# A minibinder against a Streptomyces cupin, swap by swap

The starting design is a 78-residue minibinder, modelled against a cupin type-2 domain-containing protein from an unclassified Streptomyces. The target sequence may cover just one domain of that protein.

Target: MRFANGDTYRFAAYWDCLPGGPCRGNHYHLDKTEVMFVISGELRAAYYDLDTGQRFDTVLVAGDLVTVHPRLVHSYMALSPTQVVEVASHAYSPSDTHPYVLL

Starting design: MRIELDLDGKVVRVYGDDGRLVREKRVASRAGPFGALAEEHVEAEEPVREIPVTAERASRRYIRRILRYILALKRLAR

Binder strand 1 pairs with the target strand around A12 and Y14, while binder strand 4 and its flanking loops run along target G63 to T67. Helix 2 lies across target Y14, F37, I39 and V85, and helix 1 reaches target Y9 and A12. Salt bridges include binder D8 to target R10, and binder R49 and R57 to target D64.

All structures and outcomes here are computed predictions, unverified by experiment. Every swap is in the binder, and each mutant is built on and compared with the reference, meaning the best design so far.

## Strand 4 and the long loop before it

Binder T54, in the loop, makes a backbone hydrogen bond with target T67. What is the verdict on T54F: a help, a hindrance, or neither for binding?

A large help, the model predicts. F54 keeps the backbone bond and nestles among target Y47, F56, V66 and L72. Its ring probably fills a hydrophobic patch that threonine is too small and polar to cover. This mutant becomes the reference.

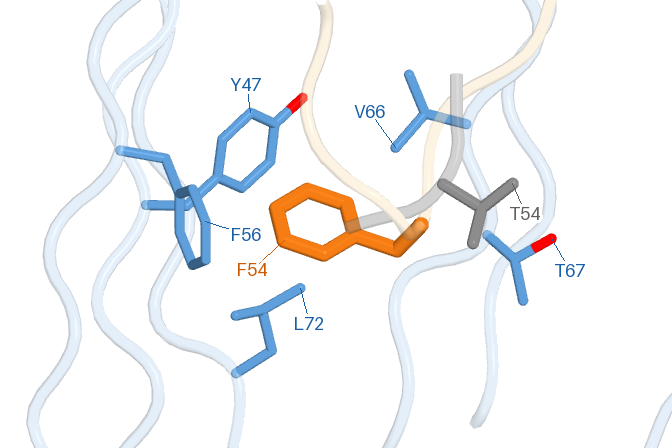
T54F beside target Y47, F56, V66, T67 and L72, with the old side chain gray, the new one orange and target residues blue. In every panel, a dashed line is a polar contact in that particular model; the discussion ignores those that don't recur across predictions.

Binder E45, earlier in the loop, has no lasting contact with the target. Does E45D leave binding intact?

No, predicted binding is impaired. D45 makes no lasting contact either, but binder L7 and F34 lose touch with target Y9. Any effect is presumably indirect, perhaps through the shape of the loop.

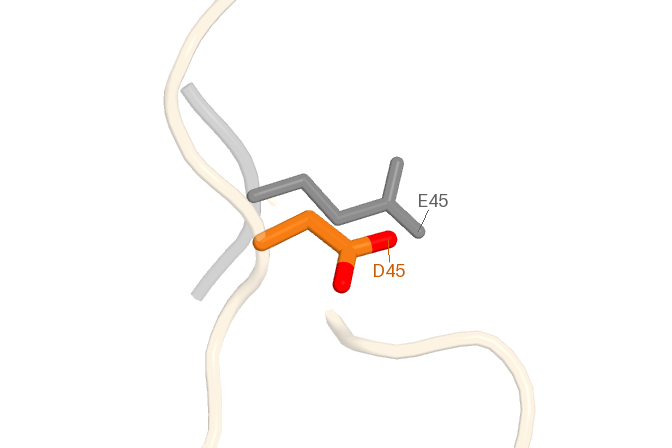
E45D, with no target residue near enough to draw.

Binder A55, on strand 4, only grazes target L65 and V66. Up, down or flat: where does A55V take binding?

Down, in the prediction. V55 rests against target V66, but neighbouring binder F54 loses target F56. The branched side chain may nudge the ring out of its best position.

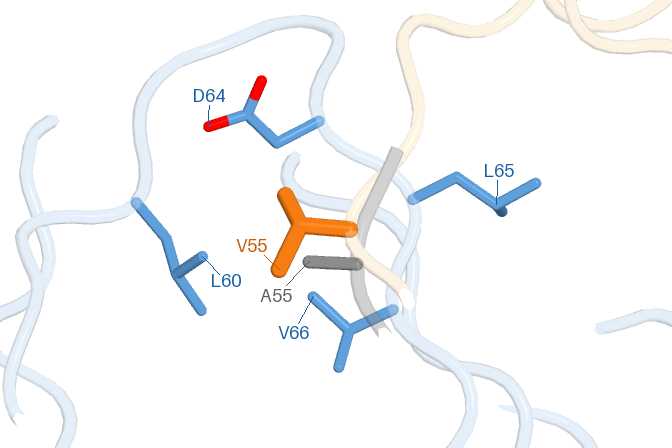
A55V with target L60, D64, L65 and V66.

## Helix 2

Binder I66 leans on target F37. Does I66V improve or worsen binding?

Neither; it looks neutral in the model. V66 still reaches target F37, so isoleucine's extra carbon seems dispensable. The reference keeps I66.

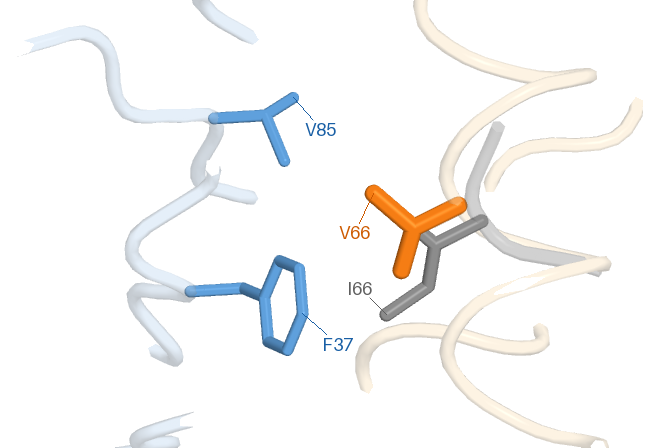
I66V with target F37 and V85.

Binder Y62 lies against target L65. Is Y62I a help, a hindrance, or neither?

A large hindrance to predicted binding. I62 hardly reaches target L65, and binder L7 and L37 lose target Y9 and V87, respectively. Tyrosine's long, flat ring probably spans a gap that isoleucine cannot.

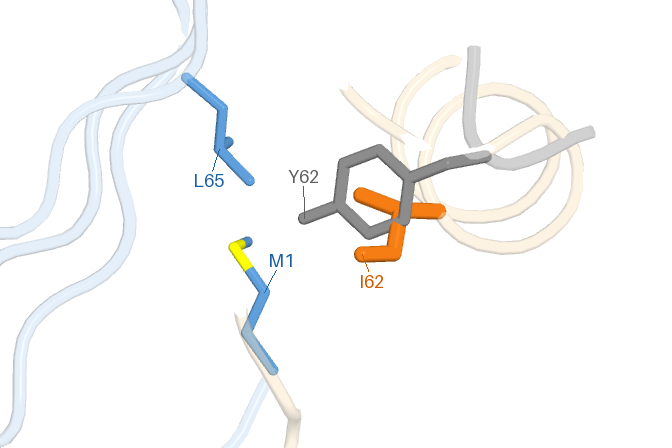
Y62I with target M1 and L65.

Binder I63 also touches target F37. Does binding survive I63W unharmed?

No, it is predicted to weaken. W63 still meets target F37, but in helix 1, binder L37 and A38 lose target V87 and F3. The bulky ring may disturb how the helices settle on the target.

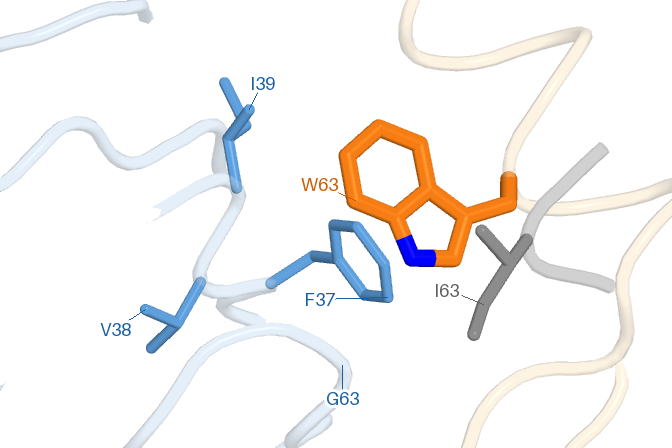
I63W with target F37, V38, I39 and G63.

## In and around the two helices

Binder E40, just past helix 1, brushes target M1 and R2. Does E40V send binding up, down, or leave it flat?

Sharply down, by the model's estimate. V40 brushes only target M1, and binder L7 and F34 lose target Y9. Such faint contacts hardly explain so large a drop, though glutamate may be attracted to target R2 or suit the loop's shape better.

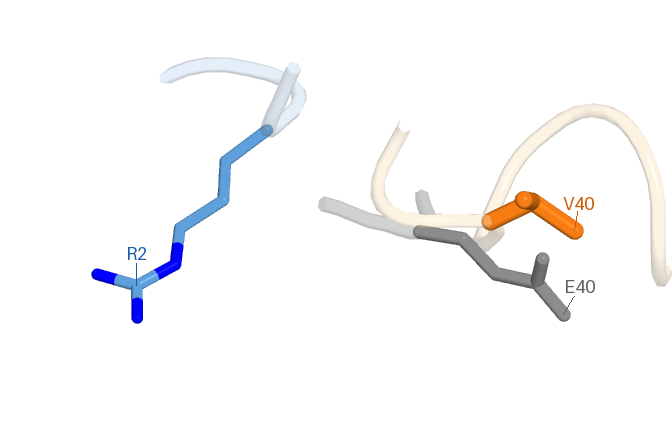
E40V with target R2.

Binder E39, in helix 1, has a hydrogen bond to target R2 that involves the backbone. Can you tell whether E39R improves or worsens binding?

It worsens predicted binding. The bond disappears, and R39 only skims target M1 and R2. A positive charge is probably unwelcome beside the target's arginine.

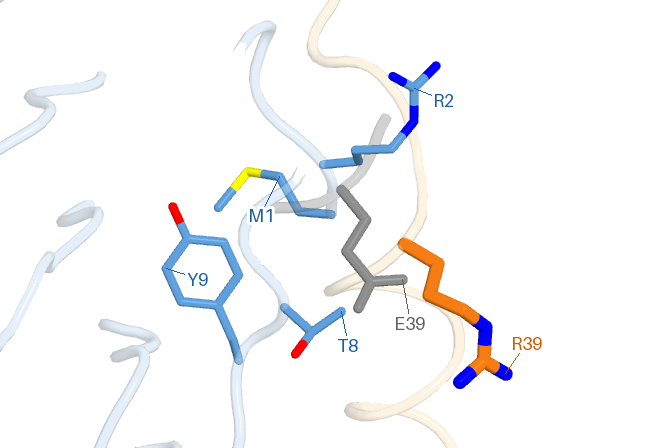
E39R with target M1, R2, T8 and Y9.

Binder I70, on helix 2, sits against target Y14 and I39. What is your verdict on I70V: help, hindrance, or neither?

A help, as modelled. V70 keeps those contacts and adds target V85, while binder A38 regains target Y9. The smaller side chain may let the helix sit more snugly on this hydrophobic surface. This mutant, which also carries T54F, becomes the reference.

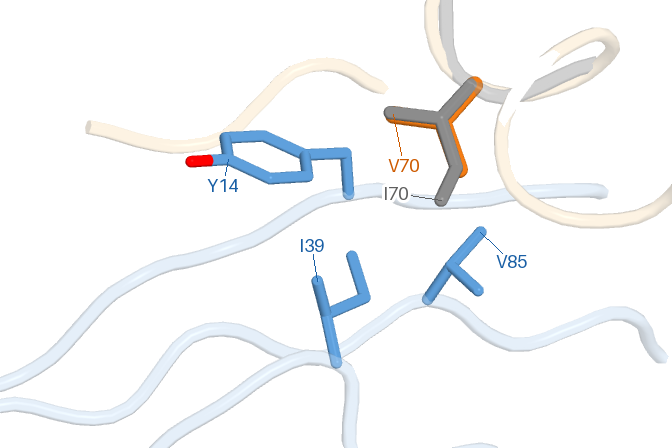
I70V with target Y14, I39 and V85.

Binder L37, in helix 1, has no persistent target contact in this reference. Does L37A leave binding intact?

Yes, predicted binding is essentially untouched. A37 makes no persistent contact either. Binder A38 loses target F3 and Y9, while binder Y62 and I66 pick up target F3, and these changes may offset each other. The reference keeps L37.

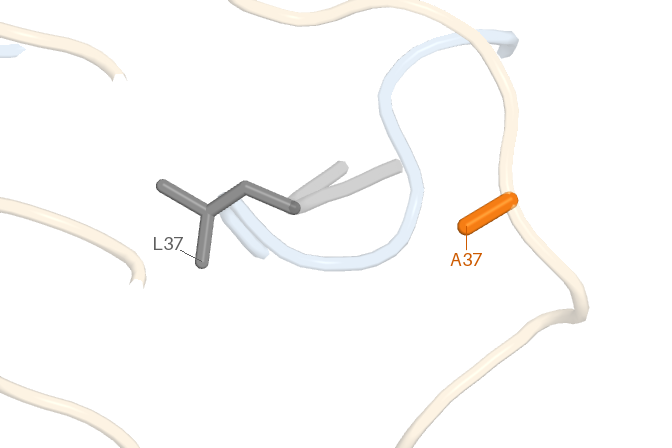
L37A, with the old binder superimposed on the new pose and no target residue near enough to draw.

## From the long loop to helix 2

Binder E56, on strand 4, pairs its backbone with that of target L65. Up, down or flat: how does E56R affect binding?

Down, according to the model. R56 keeps the pairing, but binder R49 loses its salt bridge with target D64. Glutamate may help to position the binder's nearby arginines, which another arginine would not do.

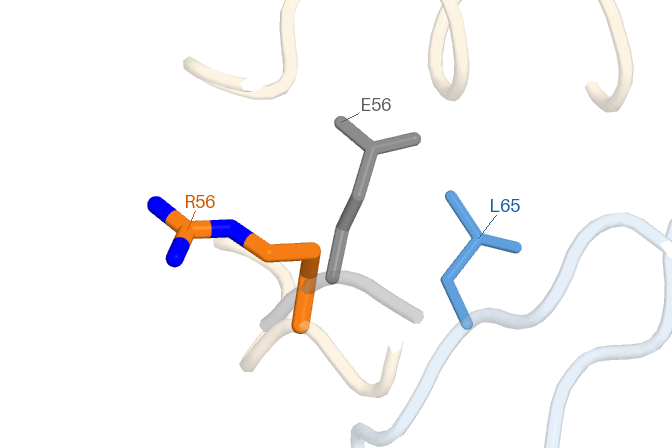
E56R with target L65.

Binder E50, in the long loop, makes only glancing contact with target T58. Can you tell me whether E50H improves or worsens binding to the target?

It worsens it greatly, in the prediction. H50 touches target T58 just as lightly, while binder F34 loses its hydrogen bond and packing with target Y9. The local contacts do not explain the drop.

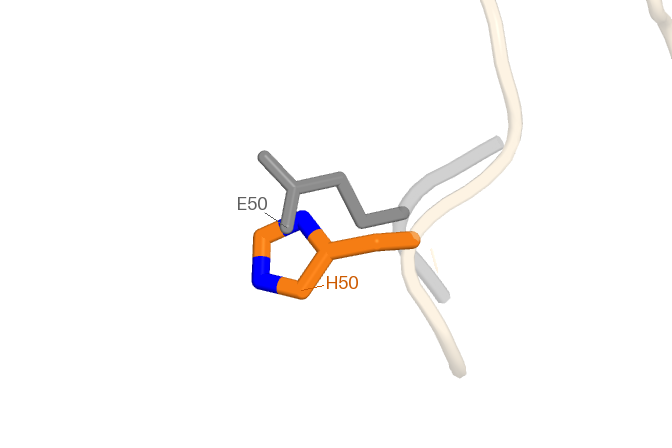
E50H, with no target residue within drawing range.

Binder I63, on helix 2, still rests on target F37. Would you call I63Q a help, a hindrance, or neither?

A help to predicted binding. Q63 touches target G63 as well as F37, and binder L37 and E39 gain hydrogen bonds with target M1 and R2, although binder A58 loses target F37. A slim, flexible side chain with a polar tip may fit this edge better than either isoleucine or tryptophan. This mutant becomes the reference, carrying T54F/I63Q/I70V.

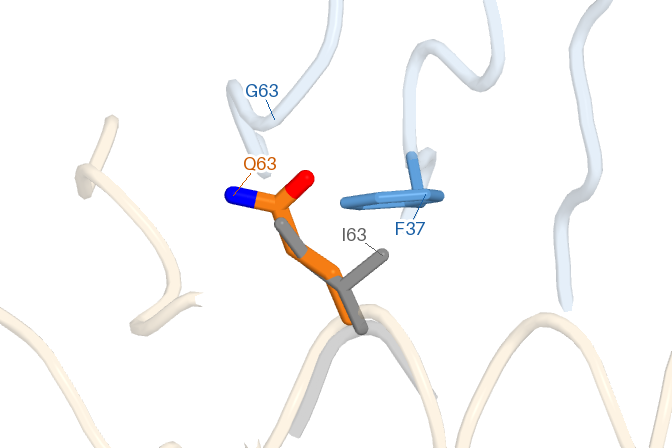
I63Q with target F37 and G63.

Binder H41, in the loop after helix 1, lies against target R2 and hydrogen-bonds to it. Does H41W preserve binding?

No, it is predicted to impair binding severely. W41 contacts target V35 and L65 instead, and the bonds from binder L37 and E39 to target M1 and R2 vanish. The new hydrophobic contact apparently cannot make up for the lost grip on the target's N-terminus.

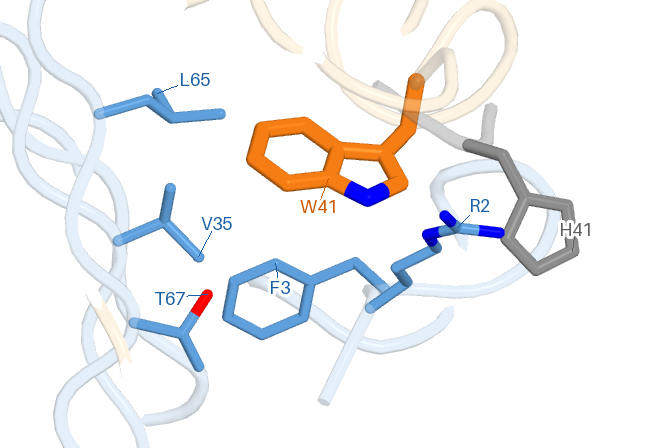
H41W with target R2, F3, V35, L65 and T67.

## Around strand 4

Binder R57 forms a salt bridge with target D64, hydrogen-bonds to the backbone of target A62 and lies over target G63. Is binding up, down or flat with R57E?

Far down, as computed. E57 holds no lasting contact, and the binder shifts on the target. Glutamate cannot donate arginine's hydrogen bond, and it is probably repelled by target D64.

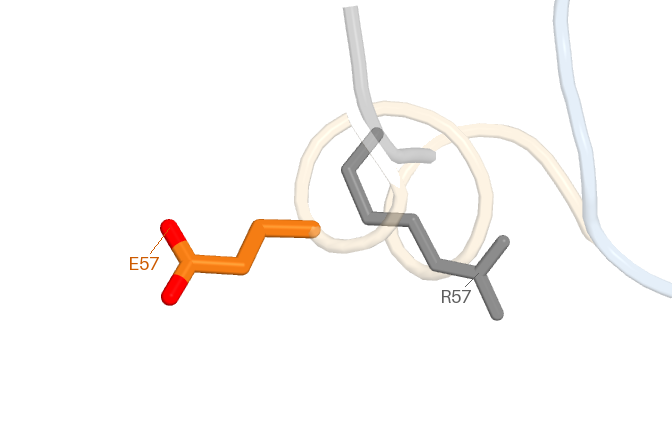
R57E, with the old binder superimposed on the new pose and no target residue close enough to show.

Binder E56 still meets target L65 through its backbone. Does E56A improve or worsen binding?

It worsens it, in the model. A56 keeps the backbone bond, but binder F34 loses target V85 and binder L37 loses target M1. Since alanine and arginine both fall short, glutamate itself seems useful, though no direct contact shows why.

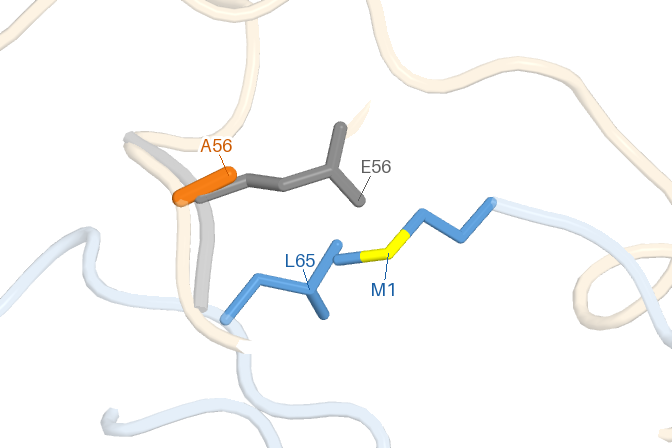
E56A with target M1 and L65.

Binder F54 sits among target Y47, F56, V66 and L72, its backbone bonded to target T67. How would you judge F54T: help, hindrance, or neither?

A large predicted hindrance. T54 retains only the backbone bond, and binder V53 takes up contact with target Y47 and V66 without making good the loss. Reversing the earlier swap supports the idea that the ring is an anchor.

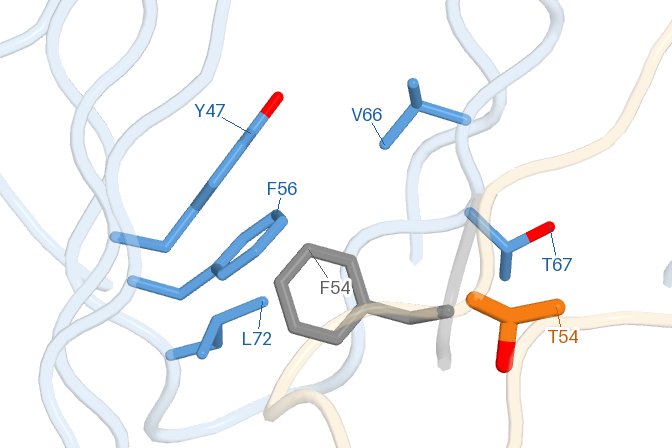
F54T with target Y47, F56, V66, T67 and L72.

Binder P52, in the long loop, rests on target F56 and T58. Does P52R leave binding intact?

No, the prediction is far worse. The model cannot place this mutant reliably, so its contacts are unknown. Proline may hold the loop in a shape that presents binder F54, a job that flexible, charged arginine would do poorly.

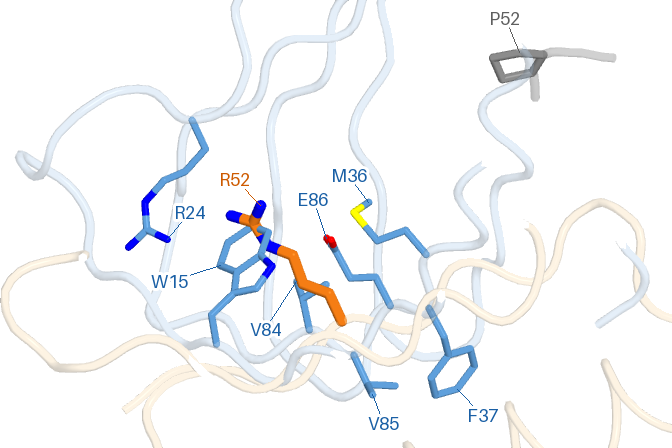
P52R superimposed on the reference's pose, with target W15, R24, M36, F37, V84, V85 and E86.

Binder R57 engages target A62, G63 and D64 in the reference. Up, down or flat: what does R57Y do to binding?

Steeply down, the model predicts. Y57 still covers target G63, but the salt bridge and hydrogen bond are gone. With a neutral ring faring badly as well as an acid, arginine's polar interactions appear to be what counts.

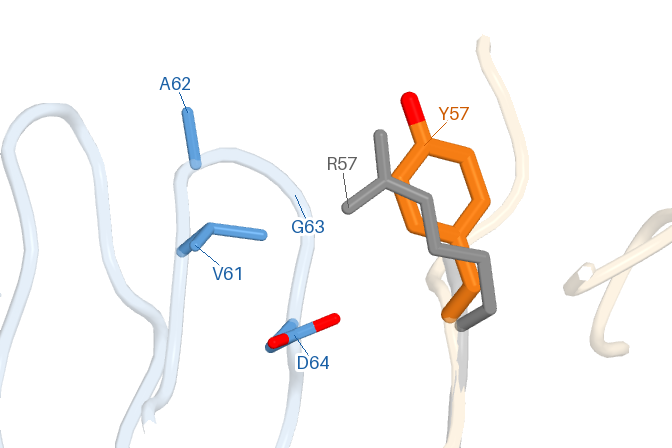
R57Y with target V61, A62, G63 and D64.

## What this target wants from a binder

The best design overall carries T54F/I63Q/I70V. It is predicted to bind far better than the starting design, and its interface is modelled with confidence.

Final design: MRIELDLDGKVVRVYGDDGRLVREKRVASRAGPFGALAEEHVEAEEPVREIPVFAERASRRYQRRILRYVLALKRLAR

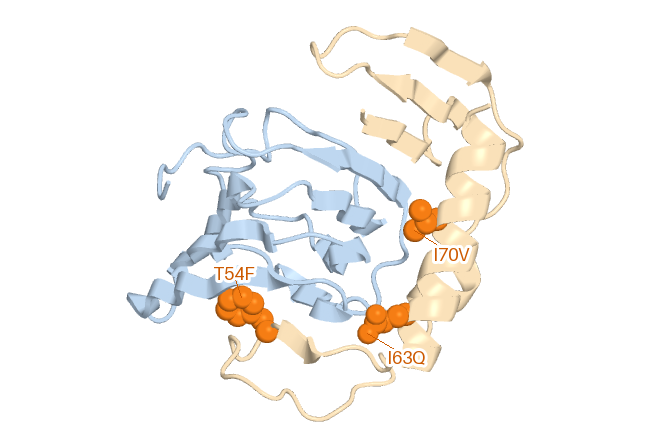
The whole final complex, with the target pale blue, the binder pale orange and the side chains that differ from the start as orange spheres.

The predictions favor a binder that pairs backbones with the target along both strand 1 and strand 4, with two side chains anchoring the strand 4 side. One is an aromatic ring at binder position 54, set among target Y47, F56, V66 and L72. The other is arginine at binder position 57, facing target D64 and the backbone of A62. Around them, the model prefers the binder's original P52, A55 and E56.

On helix 2, modest side chains are favored over target F37, I39 and V85: glutamine at binder position 63, isoleucine or valine at 66, and valine at 70. Binder position 62 does much better with tyrosine than with isoleucine. Near target M1 and R2, the predictions favor keeping the binder's polar E39, E40 and H41, while position 37 tolerates alanine in the one background tested.

The model argues against extra bulk at binder positions 41, 55 and 63, a positive charge beside target R2, and giving up the arginine at 57. It also advises care with residues that seem idle, since swaps at binder E45 and E50 lower predicted binding despite little or no contact with the target.